Mutations in a nanobody designed against a DUF3791 domain-containing protein

The target was a DUF3791 domain-containing protein from Spirochaetales.

Target sequence, possibly a single domain of the protein: MQSWREDQKALTRSIIRNVDVVAFCFSLTGINKGCTLDHLDGRFGYITLEDALADCFRVYDYESETLQETYATLEELIEDGWKVST

Starting nanobody, numbered sequentially along the chain, as is the target: EVQLQESGGGLVQAGGSLRLSCAASGRTSDIDTMGWFRQAPGKEREFVAEINVRHGFTYYADSVKGRFTISRDNAKNTVYLQMNSLKPEDTAVYYCAALVYGLPAEVYWGQGTQVTVSS

Folding the sequences together gives this model.
């Protein structure tokens, strides 16, 4: 199974666990959907600020804004193949 | 570190057009999103437009939608803001911004370029 590098996983863990204000709040006009995520299979999504603050690990599709997955833990989100976009 | 250099600002008549450019240099491979903000005298800096660099999705403030277009040239690490049908209320200093995910995540800003729309 393919996976992201350990430094990419660590970055993802840190940004989401600490609810990094820059990552979640770039574009302060309310257009910001949340912290954007890339999946190993090419999907592009995001986790909202509200959900991250509540330890709710839901990933929405960026374009359609539909819920794609809900994970019980951040580690499960990362192990399923999501990372913060870079 | 990322450096941003805006260009293309100036004085233009109402109804006219300008194209702003923002060239990114430094560690550009980590840029997630680039965008434009503007600040008129006595007002808070406001969002204008943004583009996700890898995926190309764009967003616009309602005040510019239909008149402004953000685009990218990833080979040159440059984004553009095409501003059409300019109005006096578009007068502002326009700032380029880049979101970089790191520890911590950071936003880098350019120096700003003045756009003045005369009636």
């Amino acid at each position: 199974m393919q996976s992201w590098r350990e430094d990419q996983k660590a970055l993802t863990r840190s940004i989401i666990r600490n609810v990094d204000v820059v990552a979640f709040c770039f574009s302060l006009t309310g257009i910001n959907k949340g912290c954007t995520l890339d999946h190993l299979d090419g999907r592009f999504g995001y986790i909202t600020l509200e959900d991250a603050l509540a330890d709710c690990f839901r990933v929405y599709d960026y374009e359609s804004e539909t819920l794609q997955e809900t994970y019980a833990t951040l580690e499960e989100l990362i192990e399923d193949g999501w990372k913060v976009s870079t | 570190e990322v450096q941003l250099q805006e260009s293309g600002g100036g004085l233009v008549q109402a109804g006219g057009s300008l194209r702003l450019s923002c060239a990114a240099s430094g560690r550009t491979s980590d840029i997630d999103t680039m965008g434009w903000f503007r600040q008129a005298p006595g007002k808070e800096r406001e969002f204008v437009a943004e583009i996700n660099v890898r995926h190309g999705f764009t967003y616009y403030a309602d005040s510019v939608k239909g008149r402004f277009t953000i685009s990218r040239d990833n080979a040159k690490n440059t984004v553009y803001l095409q501003m059409n049908s300019l109005k006096p209320e578009d007068t502002a200093v326009y700032y380029c911004a880049a979101l970089v995910y790191g520890l911590p995540a950071e936003v880098y800003w350019g120096q700003g370029t003045q756009v003045t729309v005369s009636s």

All structures and binding outcomes here came from computed predictions of the interface, not from measurements.

The first candidate, P104N, gave a loss in predicted affinity relative to the starting design. The binder's Pro104, in the CDR3 loop, had only grazed the target's Asp20, yet with asparagine there the nanobody could not be placed reliably on the target. Proline restricts the backbone, so it may have been helping to shape the loop. The starting design remained the running best.

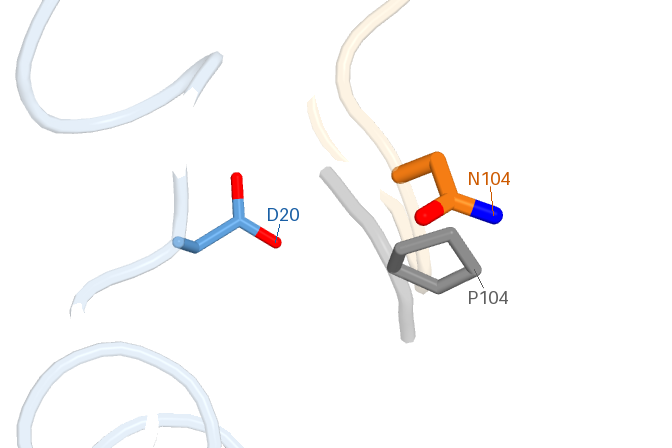
P104N beside the target's Asp20, with the old side chain in gray, the new one in orange and target residues in blue. Each close-up shows one of several predicted models, with close polar atoms joined by dashes; the text counts only contacts that most of the models share.

The predicted binding outcome for F57M, compared with the running best, was a loss. In CDR2, the binder's Phe57 had rested against the target's Phe44, Tyr62 and Glu63, whereas the methionine candidate had no dependable binding arrangement. Methionine is hydrophobic but flexible, and probably could not replace a flat ring among aromatic neighbours.

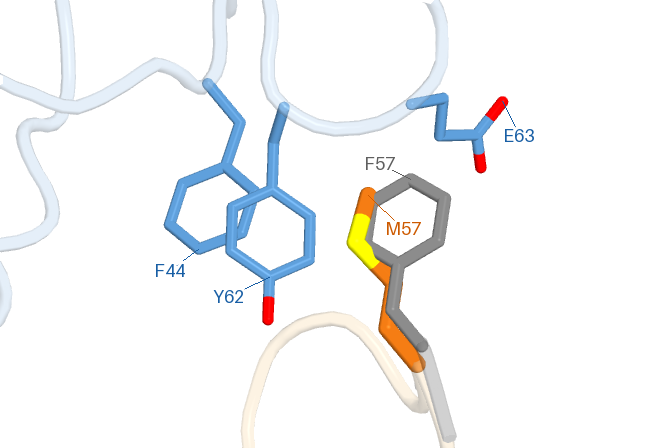
F57M with the target's Phe44, Tyr62 and Glu63.

When P104Q was introduced into the running best, modelled binding was weakened. Proline's light contact with the target's Asp20 gave way to an uncertain complex. Glutamine carries its amide farther out than asparagine does, but the extra reach apparently did not make up for removing the ring from CDR3.

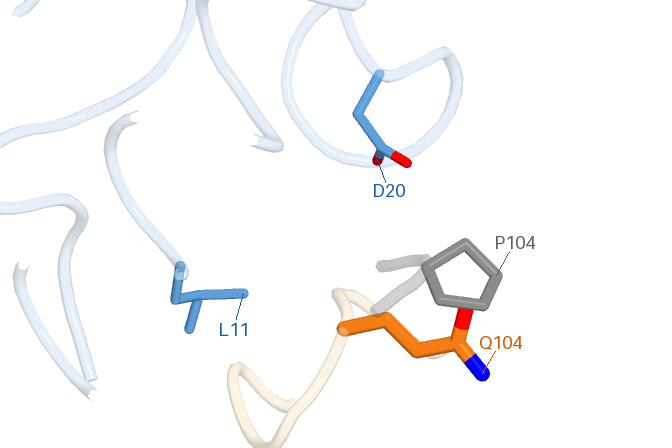
P104Q with the target's Leu11 and Asp20.

The F57R candidate underperformed the running best in predicted binding. Arginine could in principle pair with the target's Glu63 or lie across the rings of Phe44 and Tyr62, all neighbours of the original phenylalanine. No trustworthy arrangement emerged to support this, suggesting that a nearby opposite charge was not enough to offset lost aromatic packing.

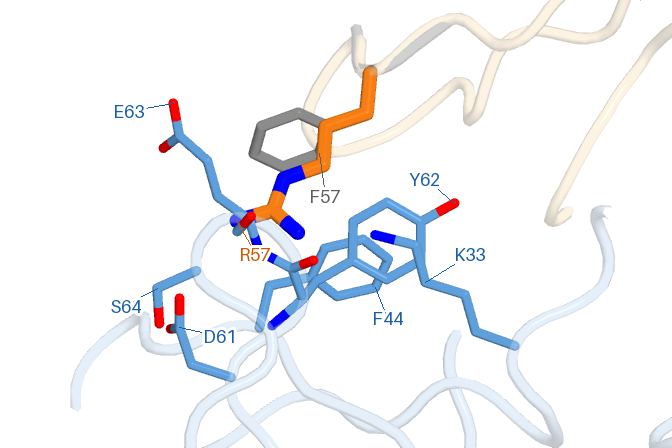
F57R laid onto the earlier design's pose, with target residues including Phe44, Tyr62 and Glu63.

The H55R candidate, built from the running best, was predicted to be the weaker binder. His55 in CDR2 had hydrogen-bonded to the target's Asp38 while leaning on its Phe44. With arginine, the nanobody's placement became uncertain. Arginine can also bond to a carboxylate, so histidine's compact shape may have mattered as much as its polarity.

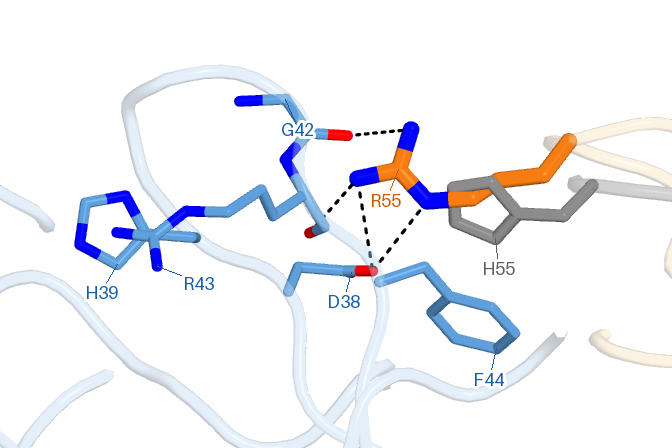
H55R with target residues including Asp38, Arg43 and Phe44.

With P104S, the modelled association with the target seemed to deteriorate. Serine is small and could hydrogen-bond to the target's Asp20, which proline had merely brushed, but the complex was too uncertain to show such a bond. Excess bulk therefore looked an unlikely explanation for the losses at this position.

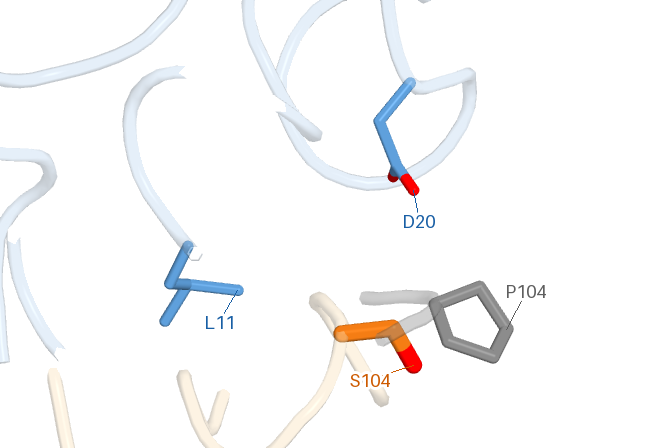
P104S with the target's Leu11 and Asp20.

The G102P mutation led to a loss in predicted affinity. Gly102 in CDR3 had made only glancing contact with the target's helical residues Leu11 and Ile15, and the proline candidate found no well-defined position. Glycine allows backbone angles that proline forbids, and the loop may have needed that freedom.

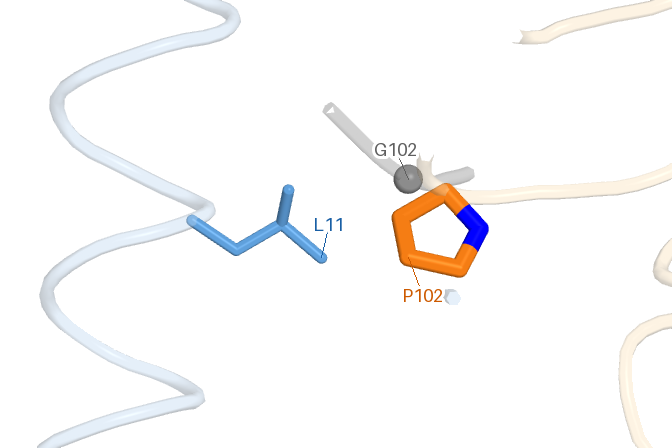
G102P with the target's Leu11.

For P104A, the computed binding outcome against the running best was a loss. Alanine removed the ring without adding a polar group near the target's Asp20, and the binding mode was again unresolved. Since asparagine, glutamine, serine and alanine all fared worse, the likeliest reading was that Pro104 contributed through loop geometry more than through its faint contact.

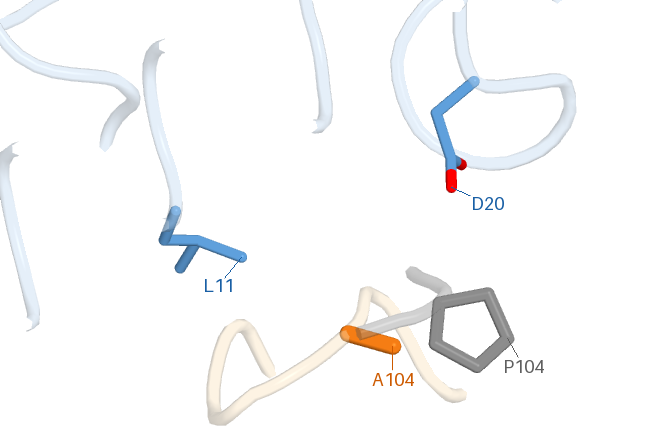
P104A with the target's Leu11 and Asp20.

When Y59H was introduced, predicted binding to the target improved. Tyr59 in CDR2 had lain against the target's Ile31 and Tyr62, while histidine lay against Thr29 and Tyr62. Elsewhere, the binder's Arg54 gained packing against the target's Thr86. The smaller ring may have suited this partly polar loop surface and let the nanobody settle a little differently. Y59H was carried forward in the new running best.

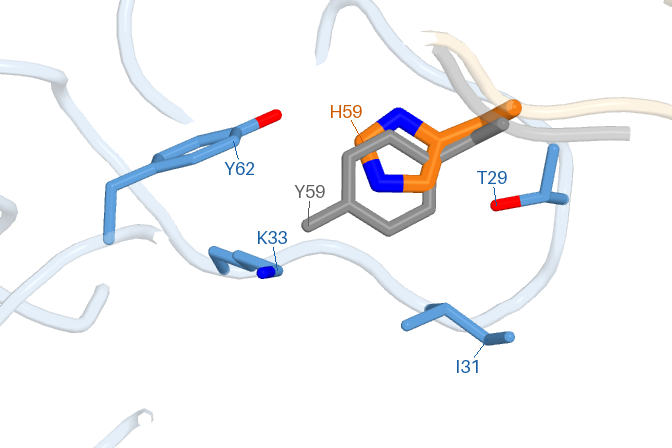
Y59H with the target's Thr29, Ile31, Lys33 and Tyr62.

In predicted binding, the D30S candidate underperformed this new running best. Aspartate and serine at this CDR1 position both just skimmed the target's Thr86, but the binder's Arg54 lost its packing against that residue. The local contacts did not explain the result, though Asp30 may have helped to position Arg54. The aspartate was kept.

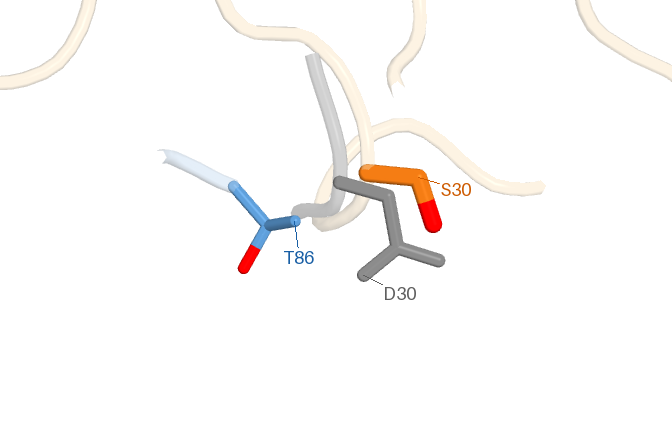
D30S with the target's Thr86.

Built from the running best, the N52M candidate was by far the weaker binder in the prediction. Asn52 in CDR2 had sat against the target's Phe44 and hydrogen-bonded to its Tyr62. Methionine left the complex without a credible geometry. Its longer side chain is a poor hydrogen-bond partner and may have crowded a site suited to a short amide.

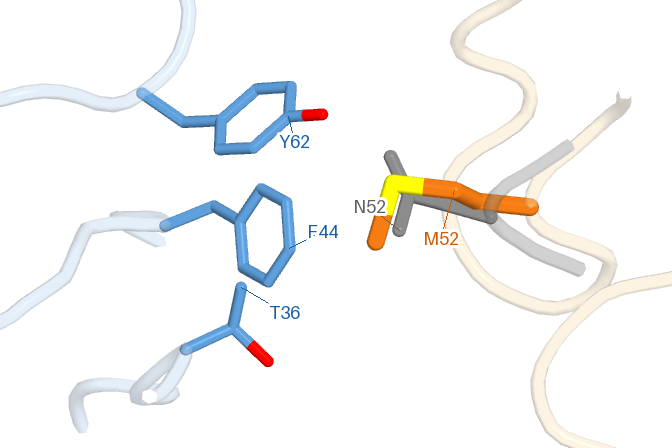
N52M with the target's Thr36, Phe44 and Tyr62.

With G102Y, the computed association seemed to deteriorate sharply. The binder's Gly102 had lightly brushed the target's Leu11 and Ile15, and with tyrosine no clear binding mode emerged. The large ring may have crowded the target's helix. Since proline had also fared worse, this CDR3 position probably favored glycine's small size, its backbone freedom, or both.

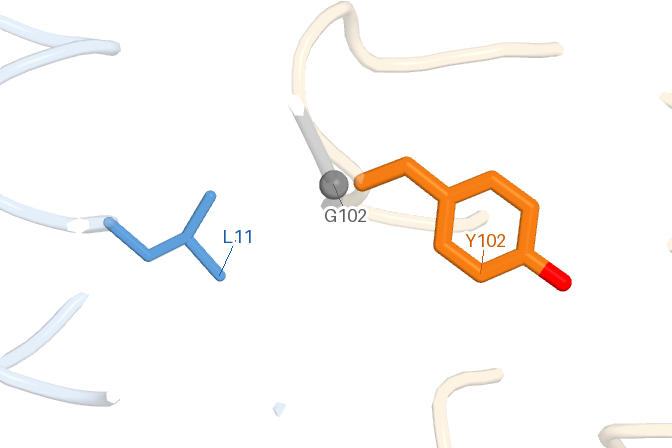
G102Y with the target's Leu11.

The V107W mutation produced a large loss in predicted affinity. Val107 in CDR3 had made a hydrophobic contact with the target's Phe26, but the tryptophan candidate could not be positioned with any certainty. Although a larger ring system offers more surface to bury, there was probably no room for it here.

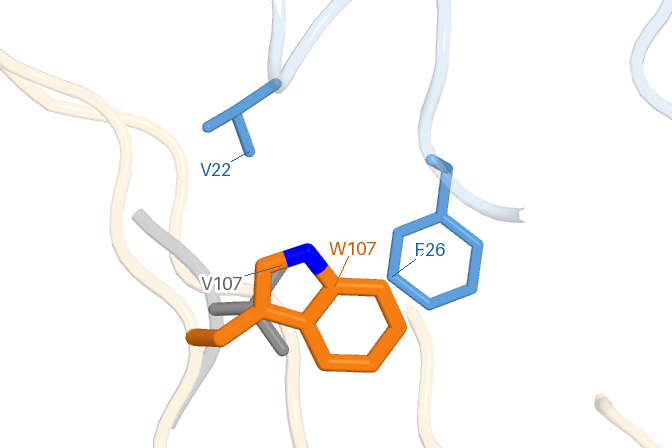
V107W with the target's Val22 and Phe26.

The predicted outcome for A105D, set against the running best, was a large loss. Ala105 in CDR3 had nestled against the target's Val22 and Ala23, with its backbone hydrogen-bonded to the target's Asp20. No reliable complex was obtained with aspartate, which would probably have pressed a charge against nonpolar side chains and close to another carboxylate.

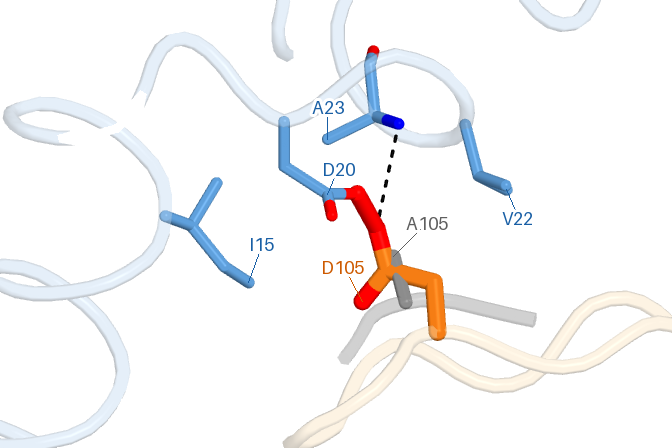
A105D with the target's Ile15, Asp20, Val22 and Ala23.

When F57N was introduced into the running best, modelled binding was greatly weakened. Asparagine kept contact with the target's Phe44 and Tyr62 and formed a hydrogen bond to Glu63, while the binder's His59 picked up the target's Ile31. However, the binder's Asp32 lost a hydrogen bond to the target's Ser85, and the framework residues Phe37 and Phe47 came away from the target's Leu28. The ring at position 57 may thus have helped to seat the whole nanobody, a role that a new local hydrogen bond could not fill.

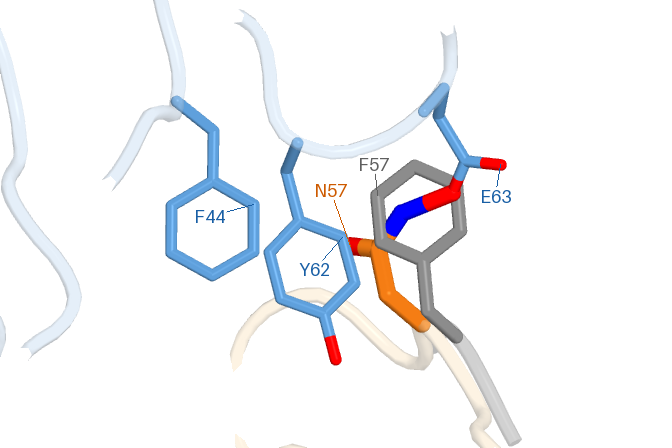
F57N with the target's Phe44, Tyr62 and Glu63.

The H55I candidate fell far short of the running best in predicted binding. Isoleucine might have offered a hydrophobic surface to the target's Phe44, but its side chain cannot reproduce histidine's hydrogen bond to Asp38. The candidate's orientation was uncertain, so that explanation remained an inference from the old contacts.

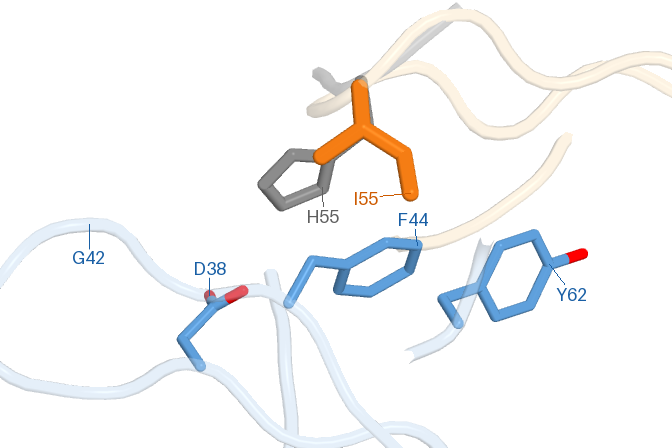
H55I laid onto the earlier design's pose, with the target's Asp38, Gly42, Phe44 and Tyr62.

The H55M candidate, built from the running best, was predicted to be much the weaker binder. Methionine is more adaptable than branched isoleucine, yet it too gave no settled arrangement on the target. Together with the arginine result, this suggested that the site between the target's Asp38 and Phe44 favored hydrogen bonding and a flat ring in the same residue.

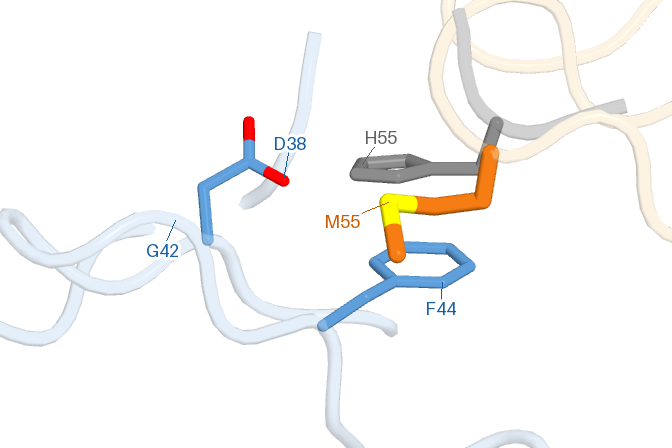
H55M laid onto the earlier design's pose, with the target's Asp38, Gly42 and Phe44.

With D32N, the modelled association seemed to improve greatly. Asp32 in CDR1 had hydrogen-bonded to the target's Thr36 and Ser85. Asparagine kept the bond to Thr36 and engaged the backbone of Ser85. The binder's Arg54 also gained packing against the target's Asp38, as did the binder's Tyr101 against the target's Thr86. Asparagine is about the size of aspartate but is neutral and can donate hydrogen bonds, which plausibly suited a site near the target's acidic Asp38 and the end of its chain. D32N joined Y59H in the running best.

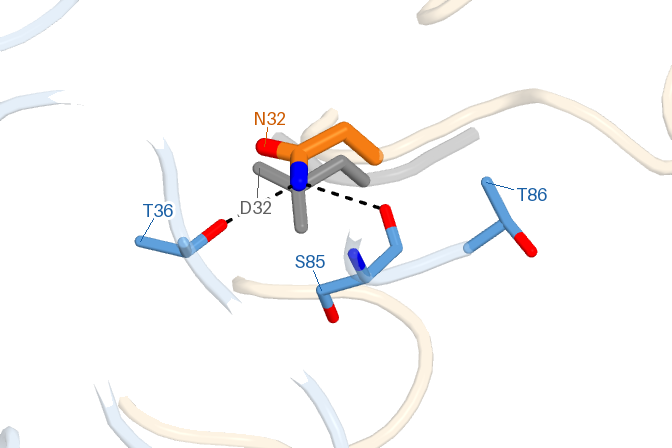
D32N with the target's Thr36, Ser85 and Thr86.

The N32W mutation brought a large loss in predicted affinity. Where asparagine had bonded to the target's Thr36 and the backbone of Ser85, tryptophan yielded no convincing complex. Both residues are neutral, so removing the original charge was apparently not sufficient, and small size and amide geometry probably mattered too. Asn32 was retained.

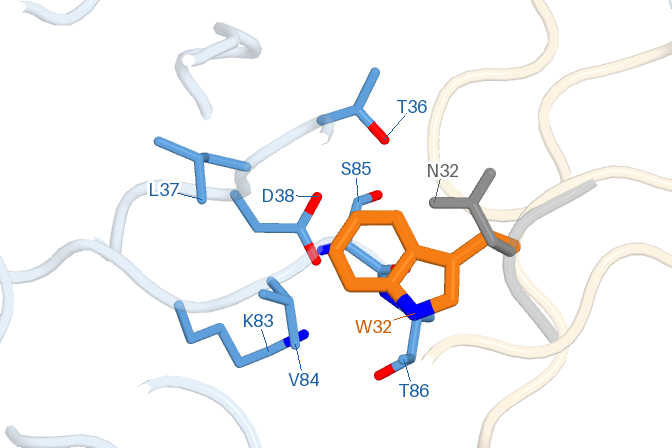
N32W laid onto the earlier design's pose, with target residues including Thr36, Asp38, Ser85 and Thr86.

The best design overall was D32N+Y59H, which had a confidently modelled interface and far better predicted binding than the starting nanobody.

Its sequence: EVQLQESGGGLVQAGGSLRLSCAASGRTSDINTMGWFRQAPGKEREFVAEINVRHGFTHYADSVKGRFTISRDNAKNTVYLQMNSLKPEDTAVYYCAALVYGLPAEVYWGQGTQVTVSS

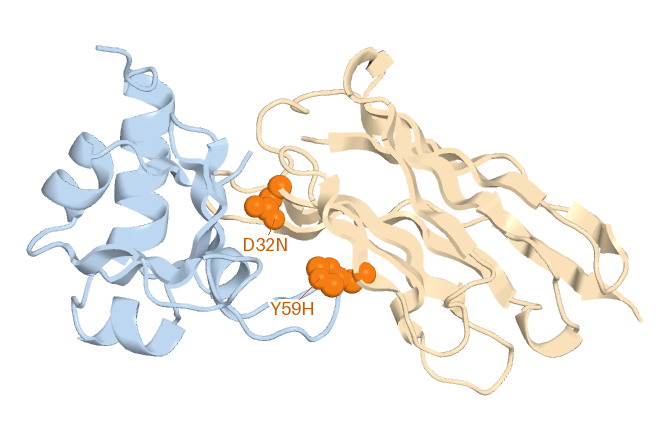
The whole final complex, with the target in pale blue, the binder in pale orange and the side chains of D32N+Y59H as orange spheres.

The predictions favored a binder that met this target's polar groups with compact hydrogen-bonding side chains. Asparagine was preferred at binder position 32, facing the target's Thr36 and Ser85, and histidine at position 59, which in the final model touched Thr29, Ile31 and Tyr62. Around the target's Phe44, the favored CDR2 residues were a short amide at 52, a histidine at 55 that also bonded to Asp38, and an aromatic ring at 57.

Other parts of the interface were never mutated, so their importance rested on modelled contacts alone. The binder's Arg54 formed a salt bridge with the target's Asp38, although it lay near the like charge of the target's Lys83. The binder's Tyr101 hydrogen-bonded to the target's Thr36 while fitting among Ile15, Ala23, Cys35, Val84 and Thr86. Its Leu103 met the target's Leu11, and its Thr33, Phe37, Phe47 and Glu50 covered the target's loop at Leu28 and Thr29.

In CDR3, the predictions favored keeping Gly102 and Pro104, probably for loop shape, and small nonpolar side chains at 105 and 107, against the target's Val22, Ala23 and Phe26. They disfavored added bulk at binder positions 32, 52, 102 and 107, a negative charge at 105, serine in place of Asp30, and giving up the rings at 55 and 57.